# Side-chain swaps in a minibinder against a Mycobacteriaceae ester cyclase

Target, an ester cyclase from Mycobacteriaceae: MASTRAELEDLYRRYLNACNDHDIDRMSTFYSGAIRVNDSPMPPGAVAEQFAPIFAAFPDWRWEVRGLAIDGDLISLRFEVGGTHLGTFAGVPGTNRRVSIPEFTIYRVEDQLFADVWDLSDMTSLLAQISH

Starting binder: MITKESVIELLSEMLTDAGVPDSIEEVRKRLLEARSEDDARRVYDFLKRIAEESGNEKLIRALSAFGGNVILGMLLVALENDPAVAELFRRR

Modelled complex:
């Protein structure tokens, strides 16, 4: 049974809250056991755990929605993401600098779980912002 | 500062922890020789091949998704911070 638009909006809202709470365990409950990230299969726990270093280095890391579109089983997001560089990230000790970068993500939903995530973030810009 | 040297150090720790320390020498060589974005992307692809051939799931995942984006970003920033490469960018 395909999800309604309202169901997808609710699903995404709950997921975004988990992300912005930095609740890795809760985030992992939104992923299909067969989830693919940028076309590569990954266990749900591993997908969620990839955020641990960024949350540790940027305790205030936050996804700010700038655009959202839902079409069929796809949820498309344009974000501004960022935080304050307080811990070691990519070998760089905390600089106290505020960073902000764009991120675009498309989620494909199946059975109220994310089955595909296609993500593109300007990580090079983030790393450049903390590197100098 | 993210430099080729600091990235090599991090990659060396990662590869040693994954049980493939013999791969470090070639990774170092490829990164030090990198001059273009394509070169940096090829270093990243080489790391992914090392991970796949090793069968180490932790290493494979470290080079996937968000972890992969961080590694590739470090390679690109290190490239831009190499004086020889930075001089090329200034001419443009």

All structures and effects on binding were computed, not measured.

## 1. A65R

The first step replaced the binder's loop residue A65, which rested against target V37, with arginine. The swap was predicted to weaken binding greatly and was not kept. The variant could not be placed reliably on the target, but a long, charged side chain may be a poor fit beside the nonpolar valine.

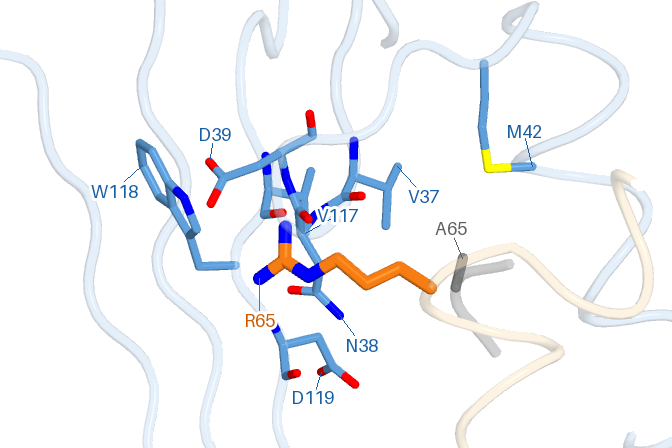
A65R overlaid on the parent's pose near target V37, N38 and D119, with the old side chain gray, the new one orange and target residues blue. Only one of the repeated predictions is pictured each time, with dashes for its possible hydrogen bonds; some don't hold up in repeat predictions, and the text doesn't count them.

## 2. N69Q

N69, in binder helix 5, only grazed target D119, S121 and M123. Glutamine was predicted to strengthen binding, and this variant became the parent sequence. Q69 formed hydrogen bonds with target D119 and S121, including their backbone, and binder R61 gained contact with target P43. The extra methylene probably brought the amide within reach of partners that asparagine fell short of.

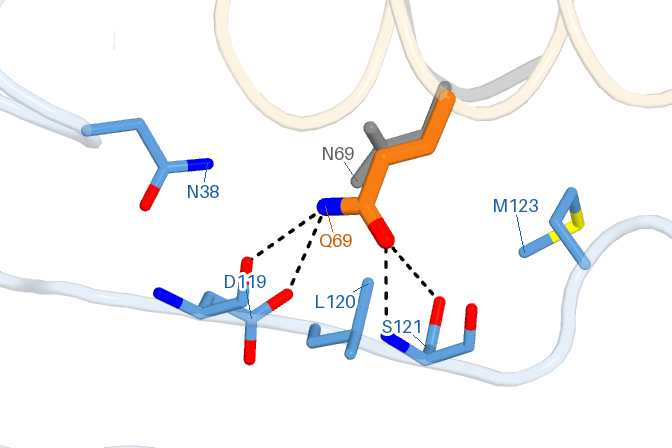
N69Q with target D119, L120, S121 and M123.

## 3. M74Q/L76F/V77M

Three residues of binder helix 5 changed: M74 had lain against target A90, L76 against T124, and V77 against T124, L127 and A128. Predicted binding was much weaker, and the parent sequence stood.

Q74 added a hydrogen bond to the backbone of target A90, but F76 hardly reached target T124 and M77 lost it. The larger side chains at 76 and 77 may have fitted the target helix less well, although no swap was tested separately.

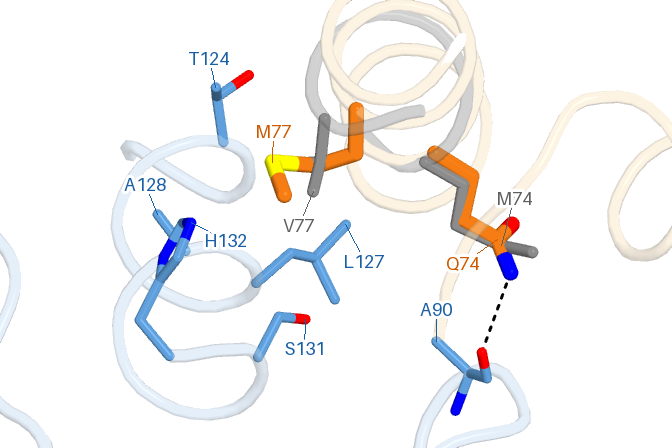
V77M and M74Q with target A90, T124, L127 and A128.

## 4. I2F/V70I/M74Y

This step enlarged binder I2, which contacted target V92, L127 and S131, along with V70, which met target F89 and M123, and M74, beside target A90. The combination was computed to be highly unfavorable and was dropped. No dependable model of the complex emerged, so crowding by the added bulk is only a possible explanation.

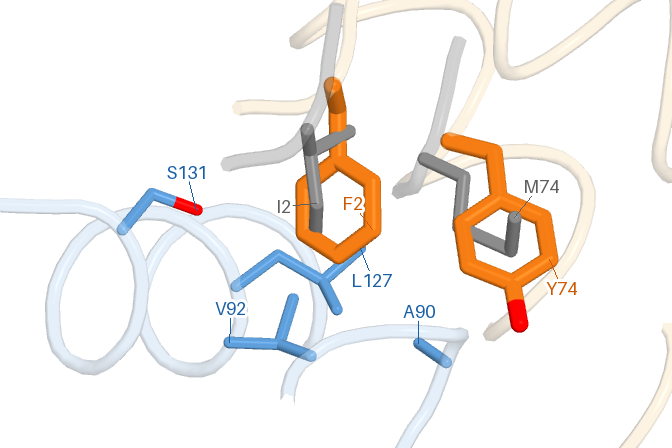
I2F and M74Y with target A90, V92, L127 and S131.

## 5. I2L/L10E/V70T

Binder I2 sat against target V92, L127 and S131, L10 in helix 1 skimmed target A90 and G91, and V70 touched target F89 and M123. Together the swaps were predicted to stabilize the complex, and all three were carried forward.

L2 retained target V92 and L127 and a backbone hydrogen bond to S131. E10 settled onto target A90 and G91, while T70 kept F89 but released M123. Binder Q69 gained contact with target L120 and M123 and lost a hydrogen bond to S121, though it still bonded to that residue's backbone. Closer packing at binder positions 10 and 69 may explain the gain, which could not be assigned to one swap.

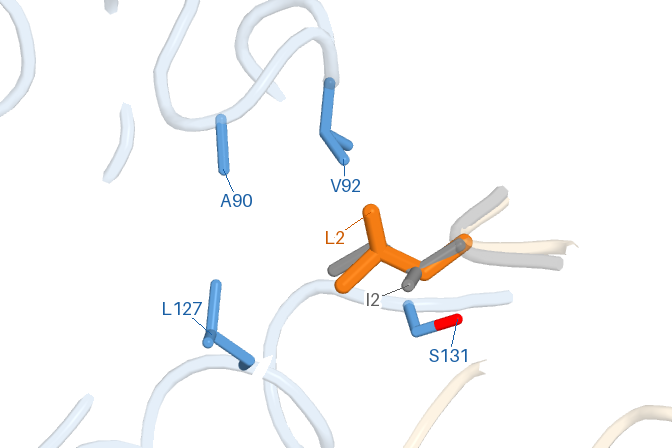
I2L with target A90, V92, L127 and S131.

## 6. M1E/M74Y

The binder's M1 made only glancing contact with target S131, whereas M74 leaned on target A90 and L127. Replacing both was predicted to destabilize the complex severely, and neither swap was kept. The binding geometry was uncertain. Step 4 also contained M74Y and ended similarly, suggesting that a rigid ring fits poorly in place of flexible methionine, though other swaps were present both times.

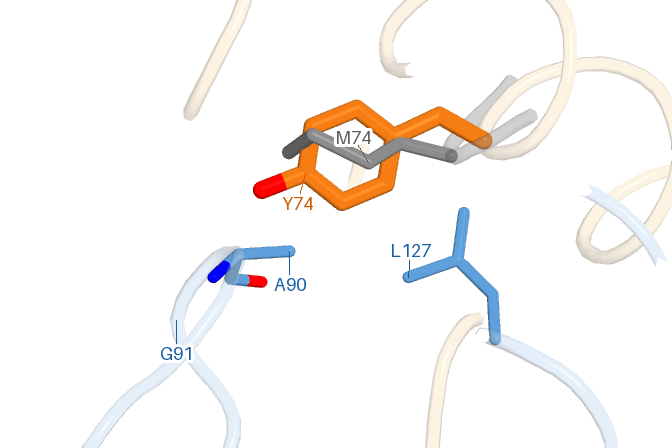
M74Y with target A90, G91 and L127.

## 7. E10A/V77A

Alanine replaced binder E10, which covered target A90 and G91, and V77, which met target L127 and A128. Predicted binding was far weaker than for the parent sequence, which was retained.

Neither alanine held a steady contact. Backbone hydrogen bonds also disappeared between binder L2 and target S131, and from binder R61 and S64 to target Q50. Trimming both side chains probably loosened the binder's seating well beyond the edited sites.

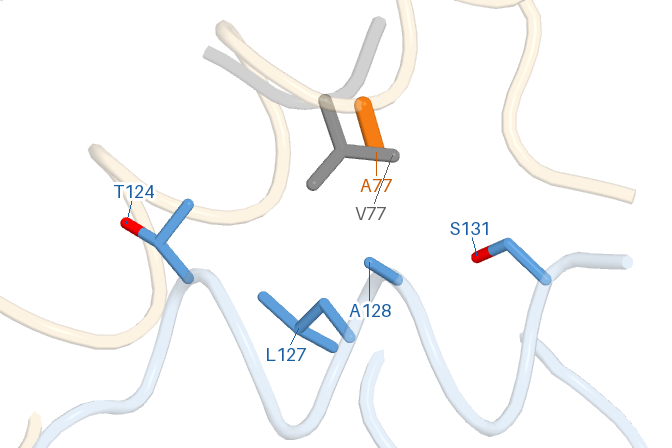
V77A with target T124, L127, A128 and S131.

## 8. R61Y/S64T

R61, in binder helix 4, lay along target M42 and A46, and both it and the binder's loop residue S64 made backbone hydrogen bonds to target Q50. The double swap was computed to be favorable and entered the parent sequence.

Both hydrogen bonds persisted. Y61 spanned target M42, P43 and A46, and T64 also reached M42. An aromatic ring and an added methyl group plausibly suited this nonpolar patch, although their separate contributions were unknown.

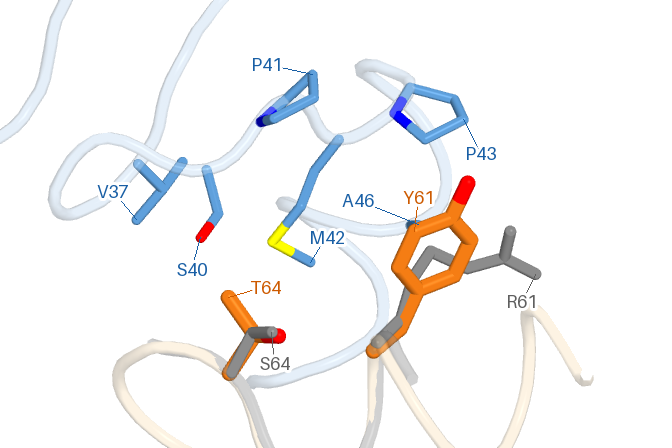
R61Y and S64T with target M42, P43 and A46.

## 9. Q69Y/T70M/G73W

In binder helix 5, Q69 bonded to the backbone of target D119 and S121, T70 touched target F89, and G73 was just within reach of target T124 and L127. Enlarging all three was predicted to weaken binding sharply, and the variant was discarded. Its position on the target could not be resolved with confidence. Losing the glutamine amide, or forcing tryptophan into the space beside a glycine, could have kept the helix from seating.

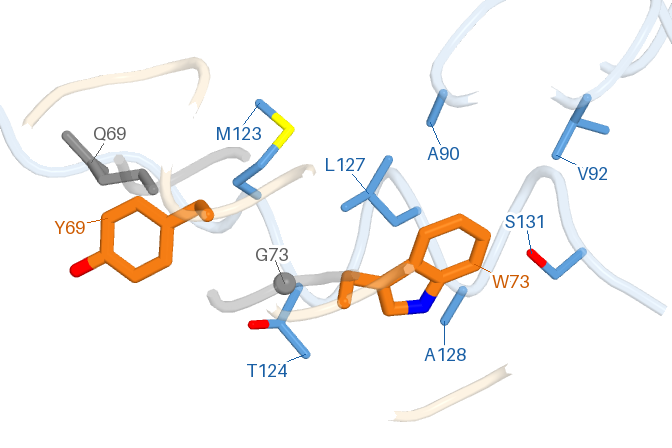
Q69Y and G73W with target M123, T124 and L127.

## 10. M1L/F66N/V77I

Binder M1 touched target H132, F66 in helix 5 nestled against target Q50, I54 and M123, and V77 met target L127 and A128. With these swaps predicted binding was much weaker, so the parent sequence stayed.

L1 and N66 made only marginal contacts, and I77 exchanged target L127 for T124. Binder L2 and N81 lost their hydrogen bonds to target S131, and binder A65 left target V37. Removing the phenyl ring from a largely hydrophobic site was a likely contributor.

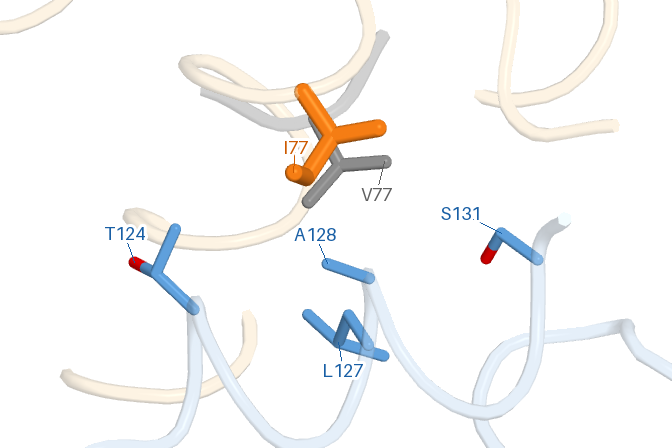
V77I with target T124, L127, A128 and S131.

## 11. E10L/F66S

This step changed binder E10, adjoining target A90 and G91, and F66, adjoining target Q50, I54 and M123. The pair was predicted to destabilize the complex greatly and was set aside.

L10 kept only target G91, S66 merely brushed target Q50, and binder L2 and N81 again lost their bonds to target S131. As in step 10, a small polar residue seemed unable to fill the space left by binder F66, though E10L may have added to the loss.

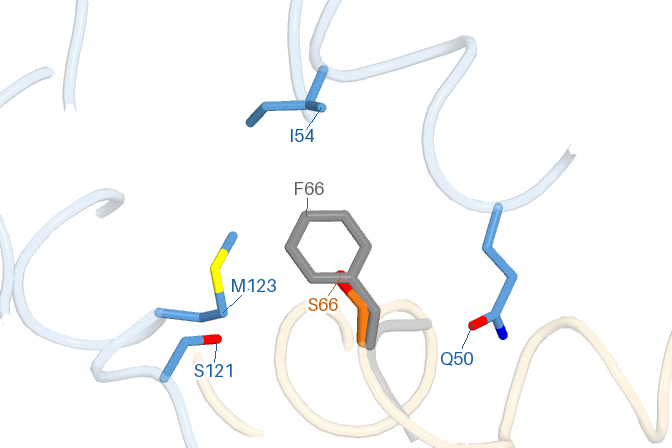
F66S with target Q50, I54, S121 and M123.

## 12. G67A

G67, in binder helix 5, had only faint contact with target Q50. Alanine left predicted binding essentially unchanged, and the parent sequence kept glycine. A67 touched the same residue just as lightly, suggesting that there was room for a methyl group but little for it to gain.

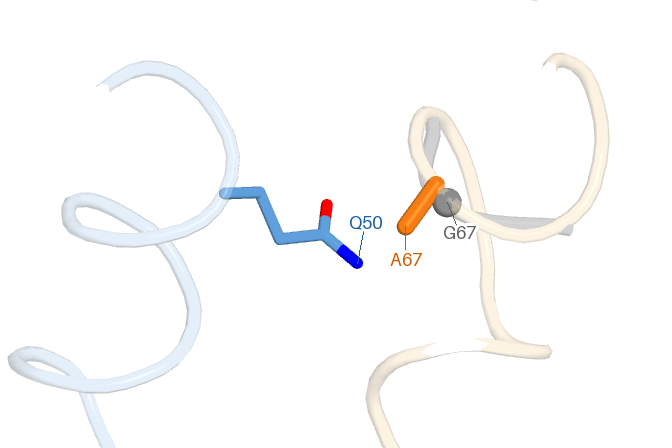
G67A with target Q50.

## 13. A65M/V77A

Binder A65, next to target V37, was lengthened, while V77, next to target L127 and A128, was shortened. The result was computed to be strongly unfavorable and was not adopted.

M65 extended to target N38, F51 and D119, and binder F66 and G67 gained backbone hydrogen bonds to target Q50. However, A77 lost both of valine's partners, and binder L2 and N81 no longer bonded to target S131. Gains at one end of helix 5 apparently did not offset losses at the other.

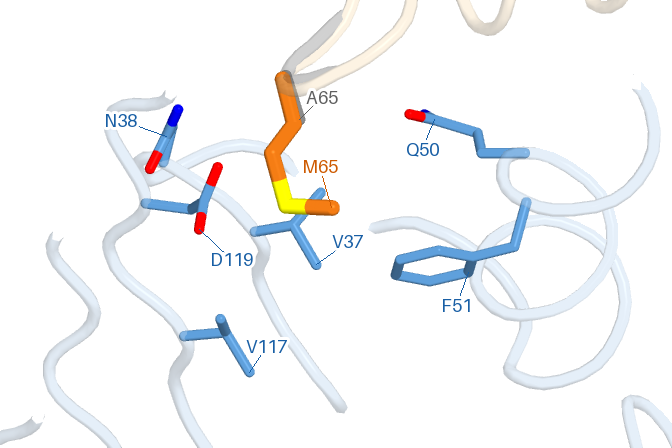
A65M with target V37, N38, F51 and D119.

## 14. Y61K/F66M/G67W

Before this step, binder Y61 covered target M42, P43 and A46, F66 met target Q50, I54 and M123, and G67 grazed Q50. The swaps were predicted to weaken binding and were not carried forward.

K61 lost target M42, M66 lost target Q50, and binder A65 parted from target V37, although W67 reached target F89. Methionine preserved the contacts with target I54 and M123, which may be why the penalty was smaller than in the steps with asparagine or serine at 66.

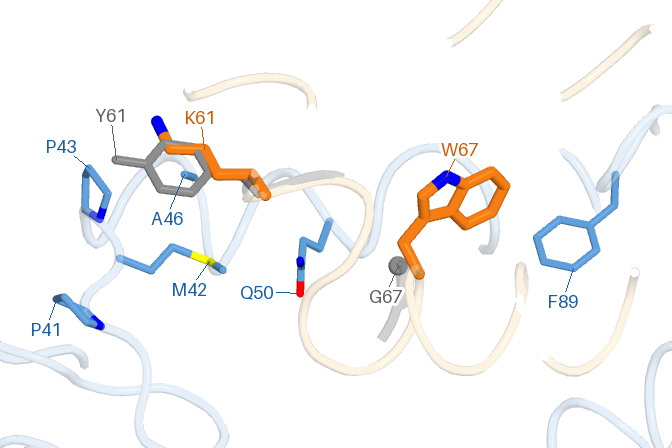
Y61K and G67W with target M42, P43, A46, Q50 and F89.

## 15. E10T/F66Y/Q69L

Binder E10 lay on target A90 and G91, F66 on target Q50, I54 and M123, and Q69 bonded to the target backbone at D119 and S121. Predicted binding became far weaker, leaving the parent sequence in place.

Y66 formed a hydrogen bond to target E103 but left I54 and M123. L69 stayed in contact without the backbone bonds, T10 loosened, and binder N81 lost its bond to target S131. The new hydroxyl probably could not make up for the missing amide and hydrophobic contacts.

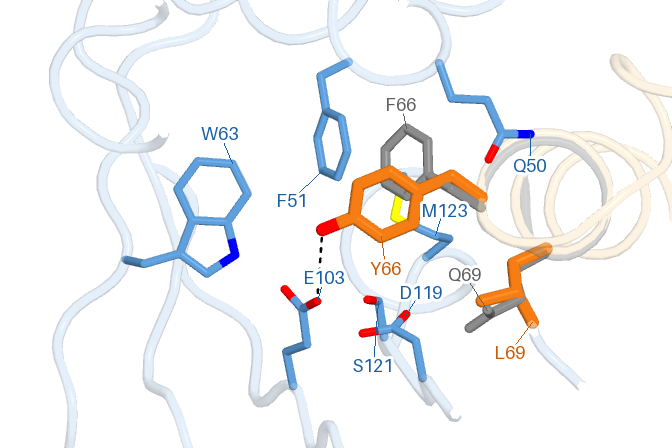
F66Y and Q69L with target Q50, F51, E103, D119 and S121.

## 16. V77T

Binder V77, seated against target L127 and A128, was changed to the similarly shaped threonine. This single swap was computed to be unfavorable, and valine was retained. T77 only skimmed target T124, L127, A128 and S131. Because the swap replaced a methyl with a hydroxyl at nearly constant size, it suggested that this site favors a nonpolar surface.

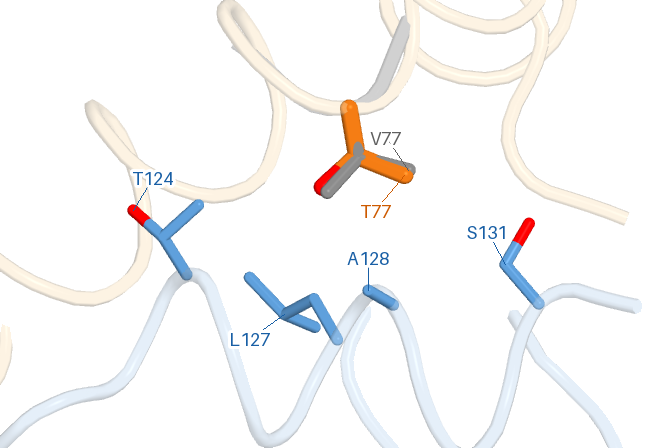
V77T with target T124, L127, A128 and S131.

## 17. A65I/Q69L

Binder A65 touched target V37, while Q69 bonded to the backbone of target D119 and S121 and lay against L120 and M123. The two swaps were predicted to destabilize the complex greatly and were dropped.

I65 added target N38 and D119, and L69 kept glutamine's packing but had no amide for hydrogen bonding. Binder F66 lost target Q50 and I54, and binder L2 lost its bond to target S131. The missing amide likely mattered, and bulk at 65 may have displaced the neighboring ring.

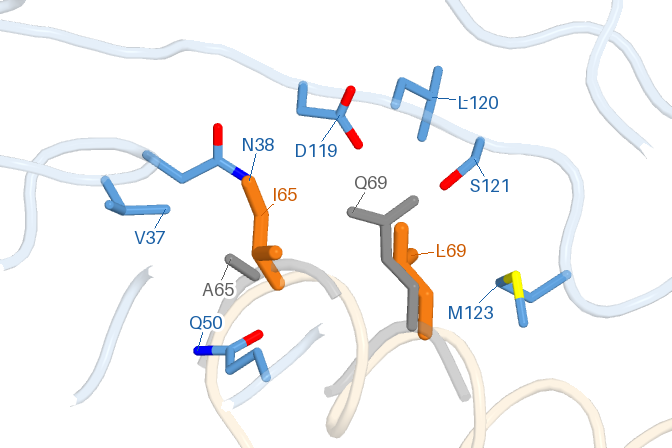
Q69L and A65I with target V37, N38, D119, S121 and M123.

## The final design and what the target favors

The best design came from step 8 and carried I2L/L10E/R61Y/S64T/N69Q/V70T. Its predicted binding was much stronger than that of the starting binder, and its interface was modelled with confidence.

Final binder: MLTKESVIEELSEMLTDAGVPDSIEEVRKRLLEARSEDDARRVYDFLKRIAEESGNEKLIYALTAFGGQTILGMLLVALENDPAVAELFRRR

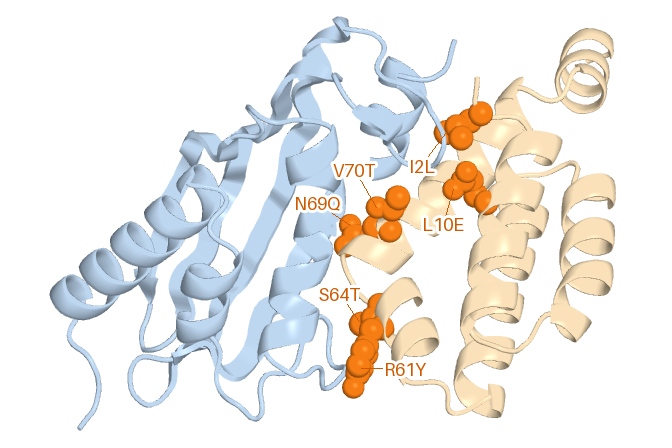
The whole final complex, with the target pale blue, the binder pale orange and side chains that differ from the start as orange spheres.

Binder helix 5 carried most of the modelled interface. Single swaps gave the clearest preferences: glutamine at 69, long enough to bond to the backbone of target D119 and S121, and nonpolar valine at 77, against target L127 and A128. Combined swaps pointed to phenylalanine at 66, against target I54 and M123, and methionine at 74, against target A90 and L127.

The predictions also favored binder Y61 with T64, offering a ring and a methyl group to the patch around target M42. Binder L2, E10 and T70 were favored as a set along target residues 89 to 92. Hydrogen bonds to target Q50 and S131 appeared worth preserving, since their loss often accompanied weaker predicted binding.

The predictions argued against arginine at binder position 65 and threonine at 77. Less directly, they disfavored other large residues at 65, small polar residues or tyrosine at 66, loss of the amide at 69, aromatic bulk at 73 or 74, and any change of size at 77. Overall, they favored modest changes that added contact while keeping both ends of helix 5 seated on the target.